A binder for this site on the UPF0234 protein A7sIIA15_00760, from Actinomycetota, has to handle oil and charge side by side. Methionines, alanines and phenylalanines lie among acidic and basic side chains, so covering a nonpolar patch risks stripping water from a charge next door without giving it a partner.

Target sequence: MAADASFDVTSKIDRMELDNAINQAIREIDTRFDFKNTGSKIELEGEKVLIEADTEERAKAALDVVKDKMIKRGVSLKHLDAGAPQLSGKIYKIAAPLKEGISTENAKKIAKLVRDEGPKSVKTQIQGDELRVTSKSRDDLQATMAMIKDGGWDFAVQFTNFR

Starting nanobody (VHH) sequence: QVQLQESGGGLVQAGGSLRLSCAASGNISSSSFFGWYRQAPGKEREFVAGILDKTVLFYADSVKGRFTISRDNAKNTVYLQMNSLKPEDTAVYYCAVLVVLRGRRGDYYRYWGQGTQVTVSS

Numbering is sequential along each chain, with no antibody scheme. Each step swaps binder residues in the working design, the best one so far. All structures here are computed, and every effect comes from a model's assessment of the interface, not from a measurement.

## Step 1: L98M+Y108M

Where L98M+Y108M is made, predicted affinity falls steeply. Both positions are in the binder's CDR3. L98 rests on the target's A143, while Y108 lies against target D139, D140 and A143 and hydrogen bonds to D140. Methionine is flexible and cannot replace the tyrosine hydroxyl, but the variant has no reliable placement and neither swap can be singled out. The starting sequence remains the working design.

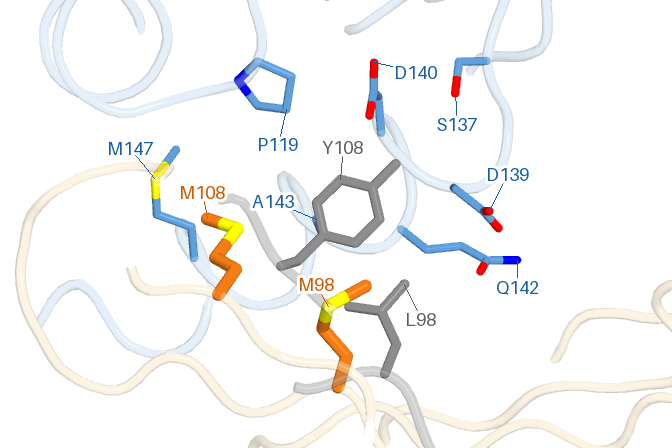
L98M+Y108M near target D139, D140 and A143, with old side chains in gray, new ones in orange and target residues in blue. Here and below, any dashes link polar atoms that lie close in one sampled model; the text goes by what most predictions agree on, which may be fewer bonds.

## Step 2: F33Y

The swap modeled here is F33Y, and it appears to impair binding. F33, in CDR1, sits against the target's Q142. Tyrosine adds only a hydroxyl, which may lack room or a partner there, though the new complex is too uncertain to show this. F33 stays.

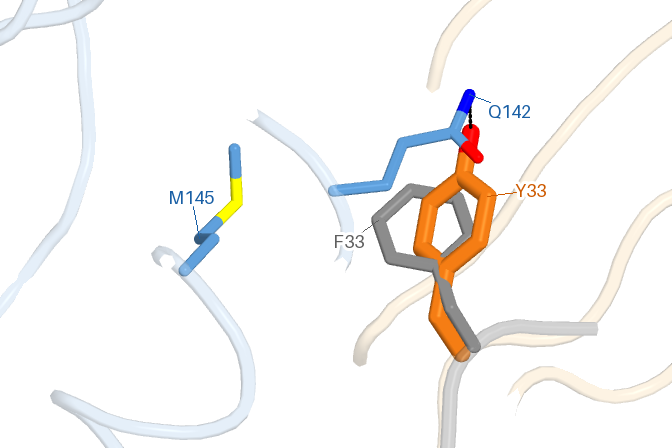
F33Y beside target Q142 and M145.

## Step 3: G106T+R110G

Compared with the working design, the binder carrying G106T+R110G shows a loss of predicted affinity. In CDR3, G106 makes a backbone-to-backbone hydrogen bond with target E117, and R110 forms a salt bridge with target D139 and a hydrogen bond with Q142. Glycine at 110 can supply neither side-chain interaction, a plausible cost, but no dependable structure emerges and the threonine's share is unknown. Both swaps are dropped.

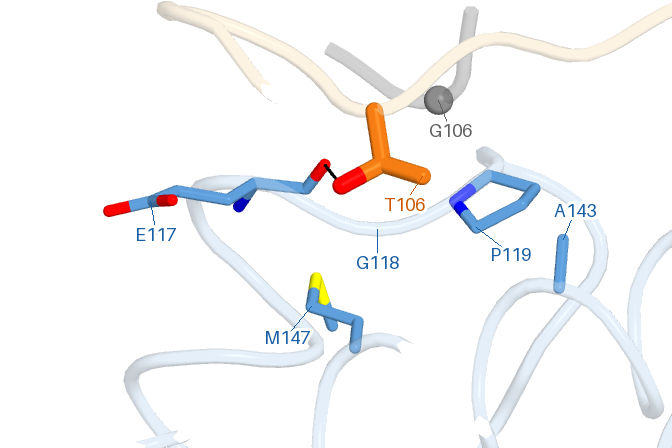
G106T near target E117, G118, P119, A143 and M147.

## Step 4: V100P

With V100P, modeled affinity drops sharply. V100, in CDR3, makes a nonpolar contact with the target's A143. Proline is also nonpolar, but it removes a backbone NH and restricts the chain, so it may distort the loop. The model cannot place this variant with confidence, and valine is retained.

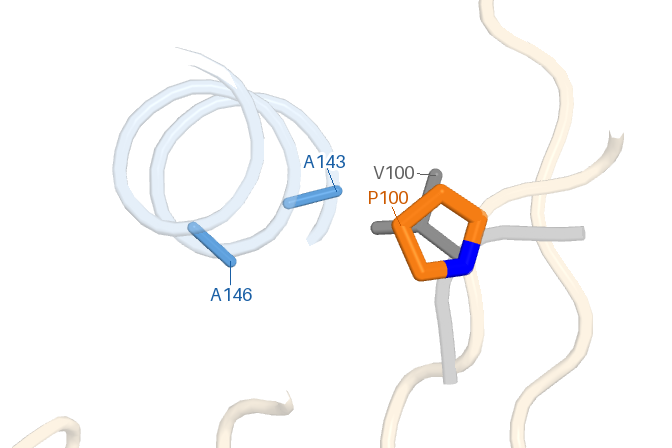
V100P beside target A143 and A146.

## Step 5: L98R+G106I

Next comes L98R+G106I, which is predicted to weaken binding severely. Arginine puts a long, charged side chain where L98 meets the target's nonpolar A143, and isoleucine adds bulk where G106 bonds to the backbone of target E117. With no trustworthy new contacts, this step alone cannot apportion the loss. The pair is discarded.

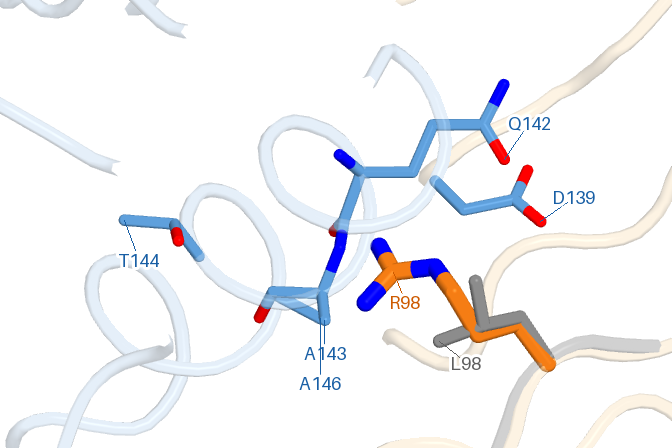
L98R, laid onto the earlier design's pose, near target D139, Q142, A143 and A146.

## Step 6: L98Y

Against the working design, the binder with L98Y shows a large loss of computed affinity. This time position 98 changes alone. A broad, rigid ring may not fit where leucine meets target A143, although the variant's placement is too doubtful to confirm a clash. Leucine stays.

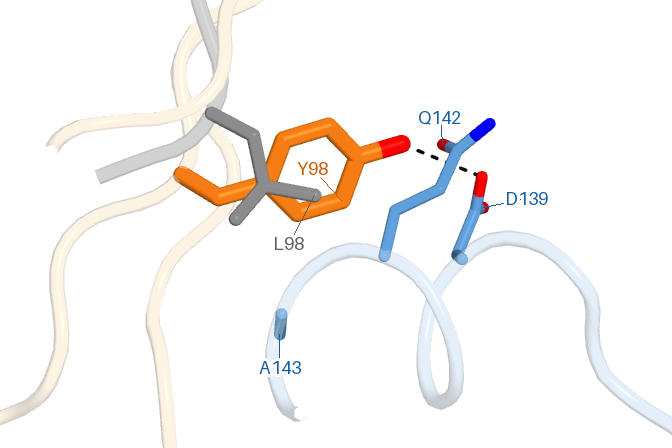
L98Y near target D139, Q142 and A143.

## Step 7: L98A

Where L98A is made, predicted affinity declines, though less than with tyrosine. Alanine probably falls short of target A143; again the structure is unresolved. Since both a smaller and a larger side chain do worse, the likely requirement at 98 is leucine's particular size and shape. The working design is unchanged.

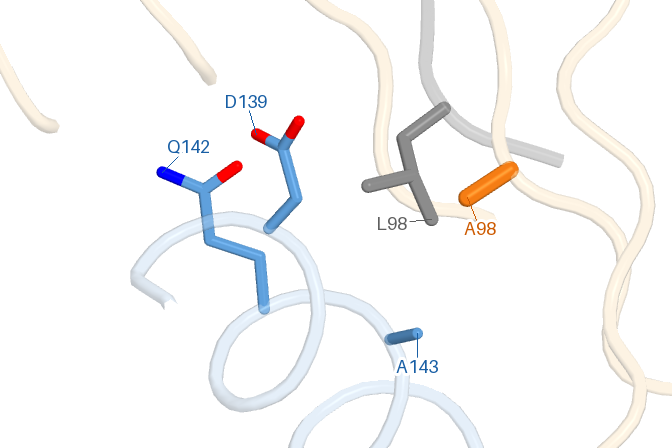
L98A near target D139, Q142 and A143.

## Step 8: G106I

Modeled on its own, G106I appears to enhance binding. The backbone hydrogen bond to target E117 survives, and the new side chain nestles against target G118, P119, A143 and M147. Isoleucine seems to fill a nonpolar hollow that glycine leaves empty. Contacts shift elsewhere too: framework Y37 gains a hydrogen bond to target Q142, while L52 in CDR2 loses touch with target M145 and F159.

G106I enters the working design. The result also points to L98R as the likely source of the loss in step 5.

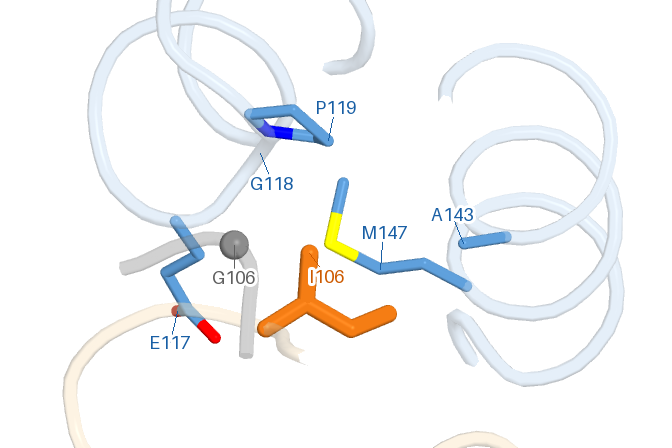
G106I among target E117, G118, P119, A143 and M147.

## Step 9: F58D+R105K

Relative to the new working design, the binder carrying F58D+R105K loses predicted affinity. F58, in CDR2, covers target M145, F159, T160 and F162, whereas aspartate reaches only F162 and forms no salt bridge. In CDR3, R105 hydrogen bonds to the backbone of target D116 and G118. Lysine, with fewer hydrogen-bond donors, keeps only the bond to G118. Either swap could account for the decline, and the pair is set aside.

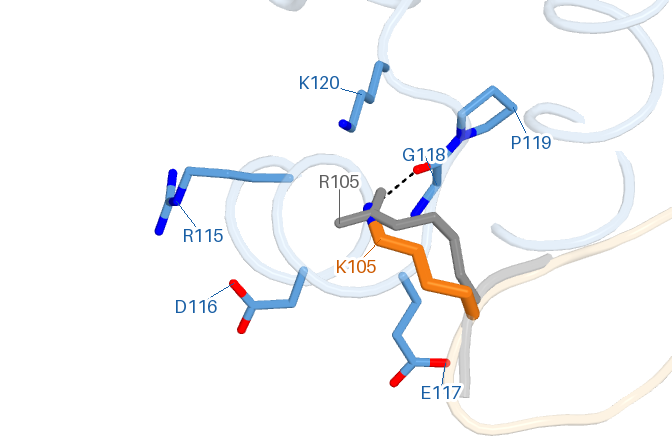
R105K near target D116, E117, G118 and K120.

## Step 10: V56T+F58D

With V56T+F58D, predicted affinity climbs. D58 again gives up most of the phenylalanine's packing, but now it forms a salt bridge with target R138 while still touching F162. At CDR2 position 56, valine contacts target K149 and F159, and the similarly shaped but more polar threonine contacts F159 and F162. Elsewhere, binder S31 gains a hydrogen bond to target D150, framework F47 meets R138, and L52 regains M145.

The same aspartate thus appears in both a losing and a winning pair. It may pay only when it can reach R138, but neither swap is isolated here. Both are carried forward.

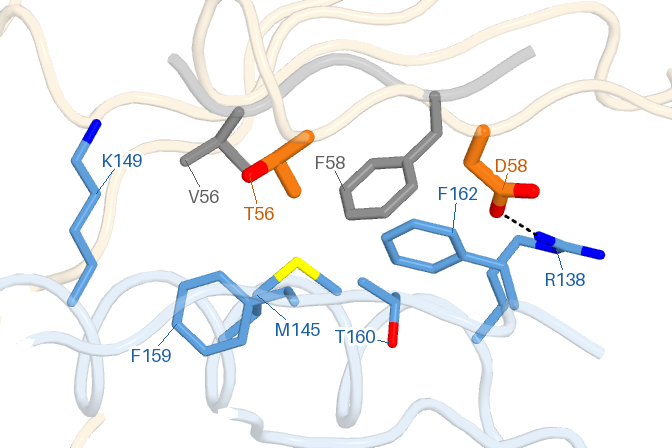
V56T+F58D near target R138, M145, K149, F159 and F162.

## Step 11: L52Y

Here the model is given L52Y, and binding appears greatly impaired. L52 now lies against target M145, A146, K149 and F159. Tyrosine holds on to A146 and K149 but loses the strongly hydrophobic M145 and F159. Distant CDR3 contacts go as well, including the salt bridge from R102 to target E117, suggesting that the ring disturbs how the whole binder sits. L52 is kept.

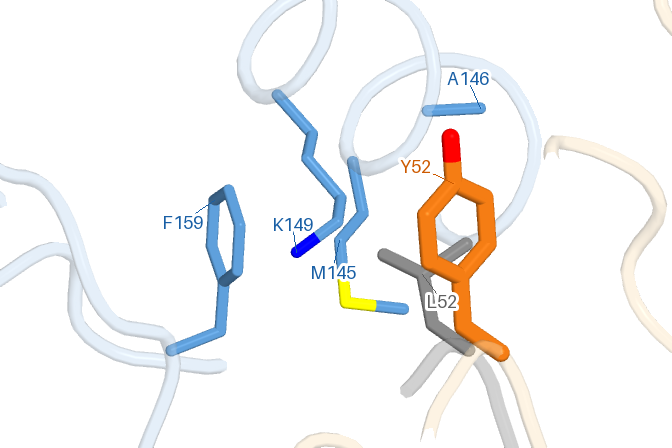
L52Y near target M145, A146, K149 and F159.

## Step 12: F33Q

Compared with the working design, the F33Q binder suffers a large loss of predicted affinity. F33 by now rests on target M145 as well as Q142, and glutamine replaces its flat nonpolar face with a flexible amide. No credible complex is obtained, but together with F33Y this suggests that the position prefers a purely nonpolar ring. The swap is rejected.

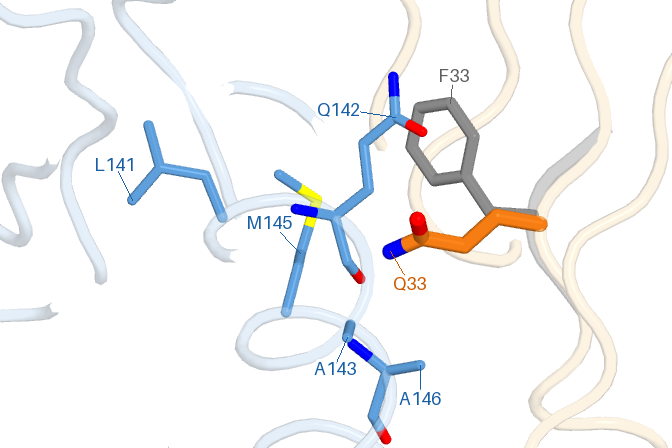
F33Q, laid onto the earlier design's pose, near target Q142, M145 and A146.

## Step 13: S30F+Y108E

Where S30F+Y108E is made, computed affinity plunges. S30, in CDR1, only grazes target K149, and phenylalanine adds considerable bulk there. Glutamate at 108 removes the ring and its hydrogen bond to target D140, and would bring a negative charge up to D139 and D140. Repulsion is a reasonable suspect, but the binder's position is uncertain and S30F may contribute. Neither swap is kept.

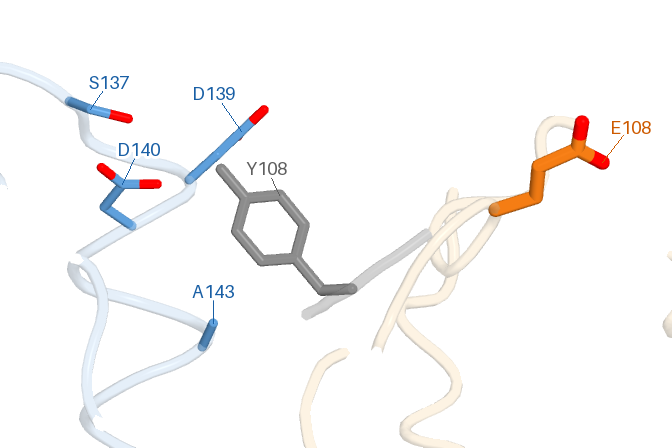
Y108E, laid onto the earlier design's pose, near target D139, D140 and A143.

## Step 14: R110K

The modeled swap is R110K, and it appears to strengthen binding. Lysine preserves the salt bridge to target D139 and also packs against that residue, while giving up arginine's hydrogen bond to Q142. Binder R105 recovers a bond to the backbone of target D116 that was lost in step 10. The slimmer cation may fit better, though this trade of contacts does not fully explain the gain. K110 joins the working design.

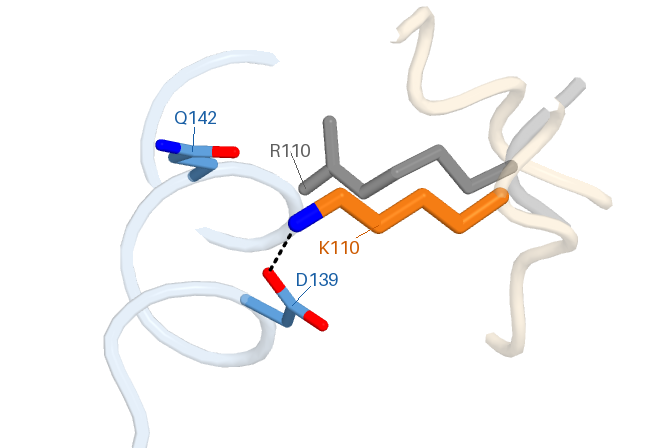
R110K beside target D139 and Q142.

## Step 15: S31N

Next to the working design, the binder carrying S31N shows essentially no change in predicted affinity. In CDR1, serine hydrogen bonds to target D150. Asparagine instead touches target A146 and bonds to its backbone. One polar contact seems to substitute for the other, and S31 remains.

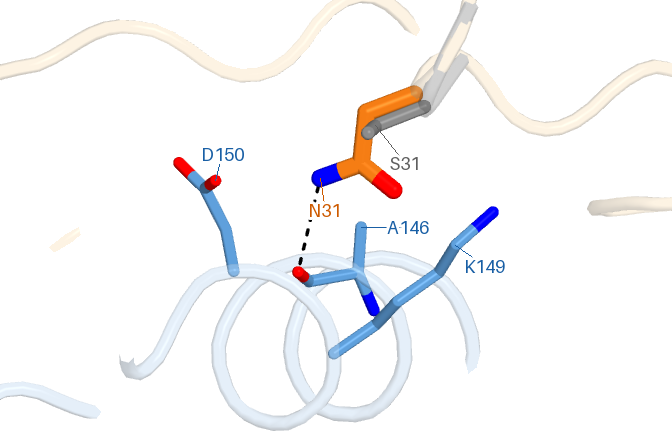
S31N near target A146, K149 and D150.

## Step 16: L52V

With L52V, predicted affinity falls a long way. Valine is a carbon shorter and branches closer to the backbone. It keeps contact with target K149 but loses M145, A146 and F159, and binder T56 parts from target F162. As with tyrosine, the side chain no longer meets M145 and F159, so shape seems to matter as well as hydrophobicity. Leucine stays.

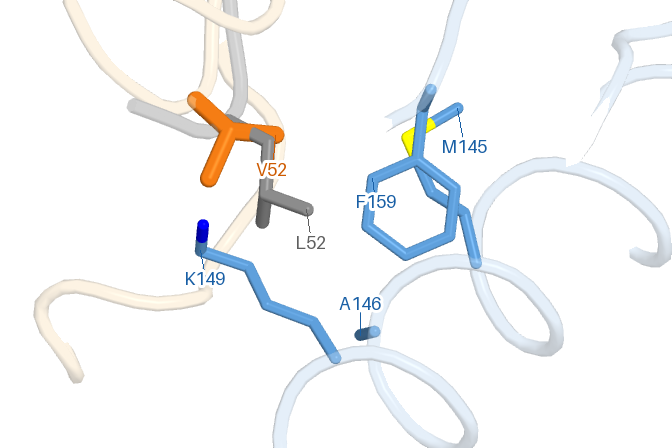
L52V near target M145, A146, K149 and F159.

## Step 17: D58N

What is modeled is D58N, and it appears to weaken binding. Asparagine is nearly the same size and still touches target F162, but it is neutral, and the salt bridge to target R138 disappears. Binder L52 also loses target F159. This close comparison suggests that the charge at 58 contributes in the working design, so D58 is retained.

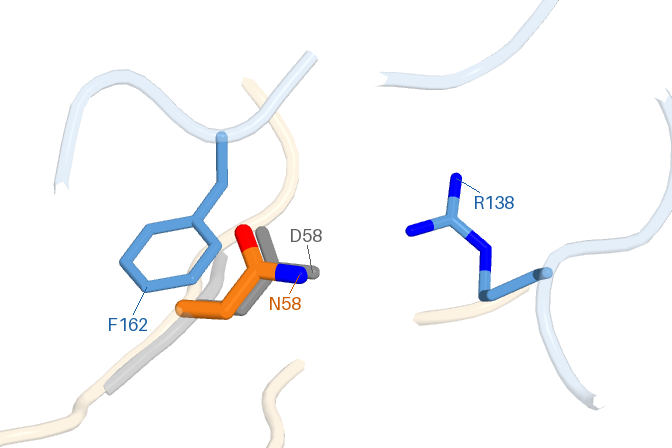
D58N beside target R138 and F162.

## What the target asks of a binder

The best design overall is the one from step 14, carrying V56T+F58D+G106I+R110K. It is predicted to bind far better than the start, with moderate confidence in the modeled interface.

Final sequence: QVQLQESGGGLVQAGGSLRLSCAASGNISSSSFFGWYRQAPGKEREFVAGILDKTTLDYADSVKGRFTISRDNAKNTVYLQMNSLKPEDTAVYYCAVLVVLRGRRIDYYKYWGQGTQVTVSS

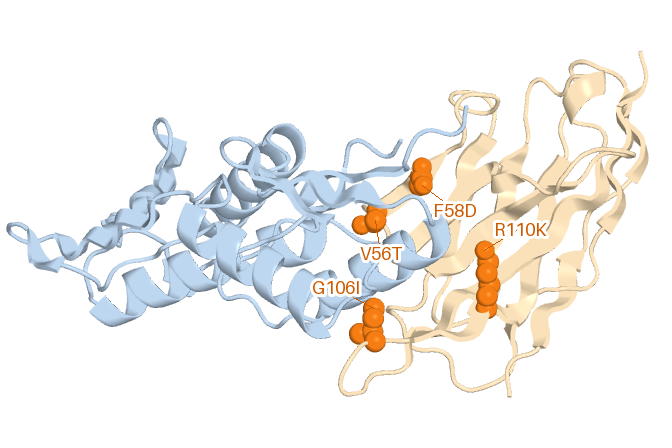
The final complex, with the target in pale blue, the binder in pale orange and the side chains that differ from the start as orange spheres.

The predictions favor closely fitted nonpolar side chains along the target's helix. On the binder, that means F33 against target Q142 and M145, L52 against M145, A146 and F159, L98 and V100 against A143, and I106 in the space by P119 and M147.

Around that core they favor complementary polar groups: aspartate at 58, accompanied by T56, for target R138, and lysine at 110 for target D139. Y108 bonding to target D140 and R105 bonding to the backbone around D116 look worth keeping, though each is changed only in pairs. D53 pairs with target K149 but is untested, and position 31 accepts serine or asparagine.

The predictions argue against resizing either leucine, adding polarity at 33, putting proline at 100 or neutralizing D58, and less certainly against placing an acid beside the target's D139 and D140.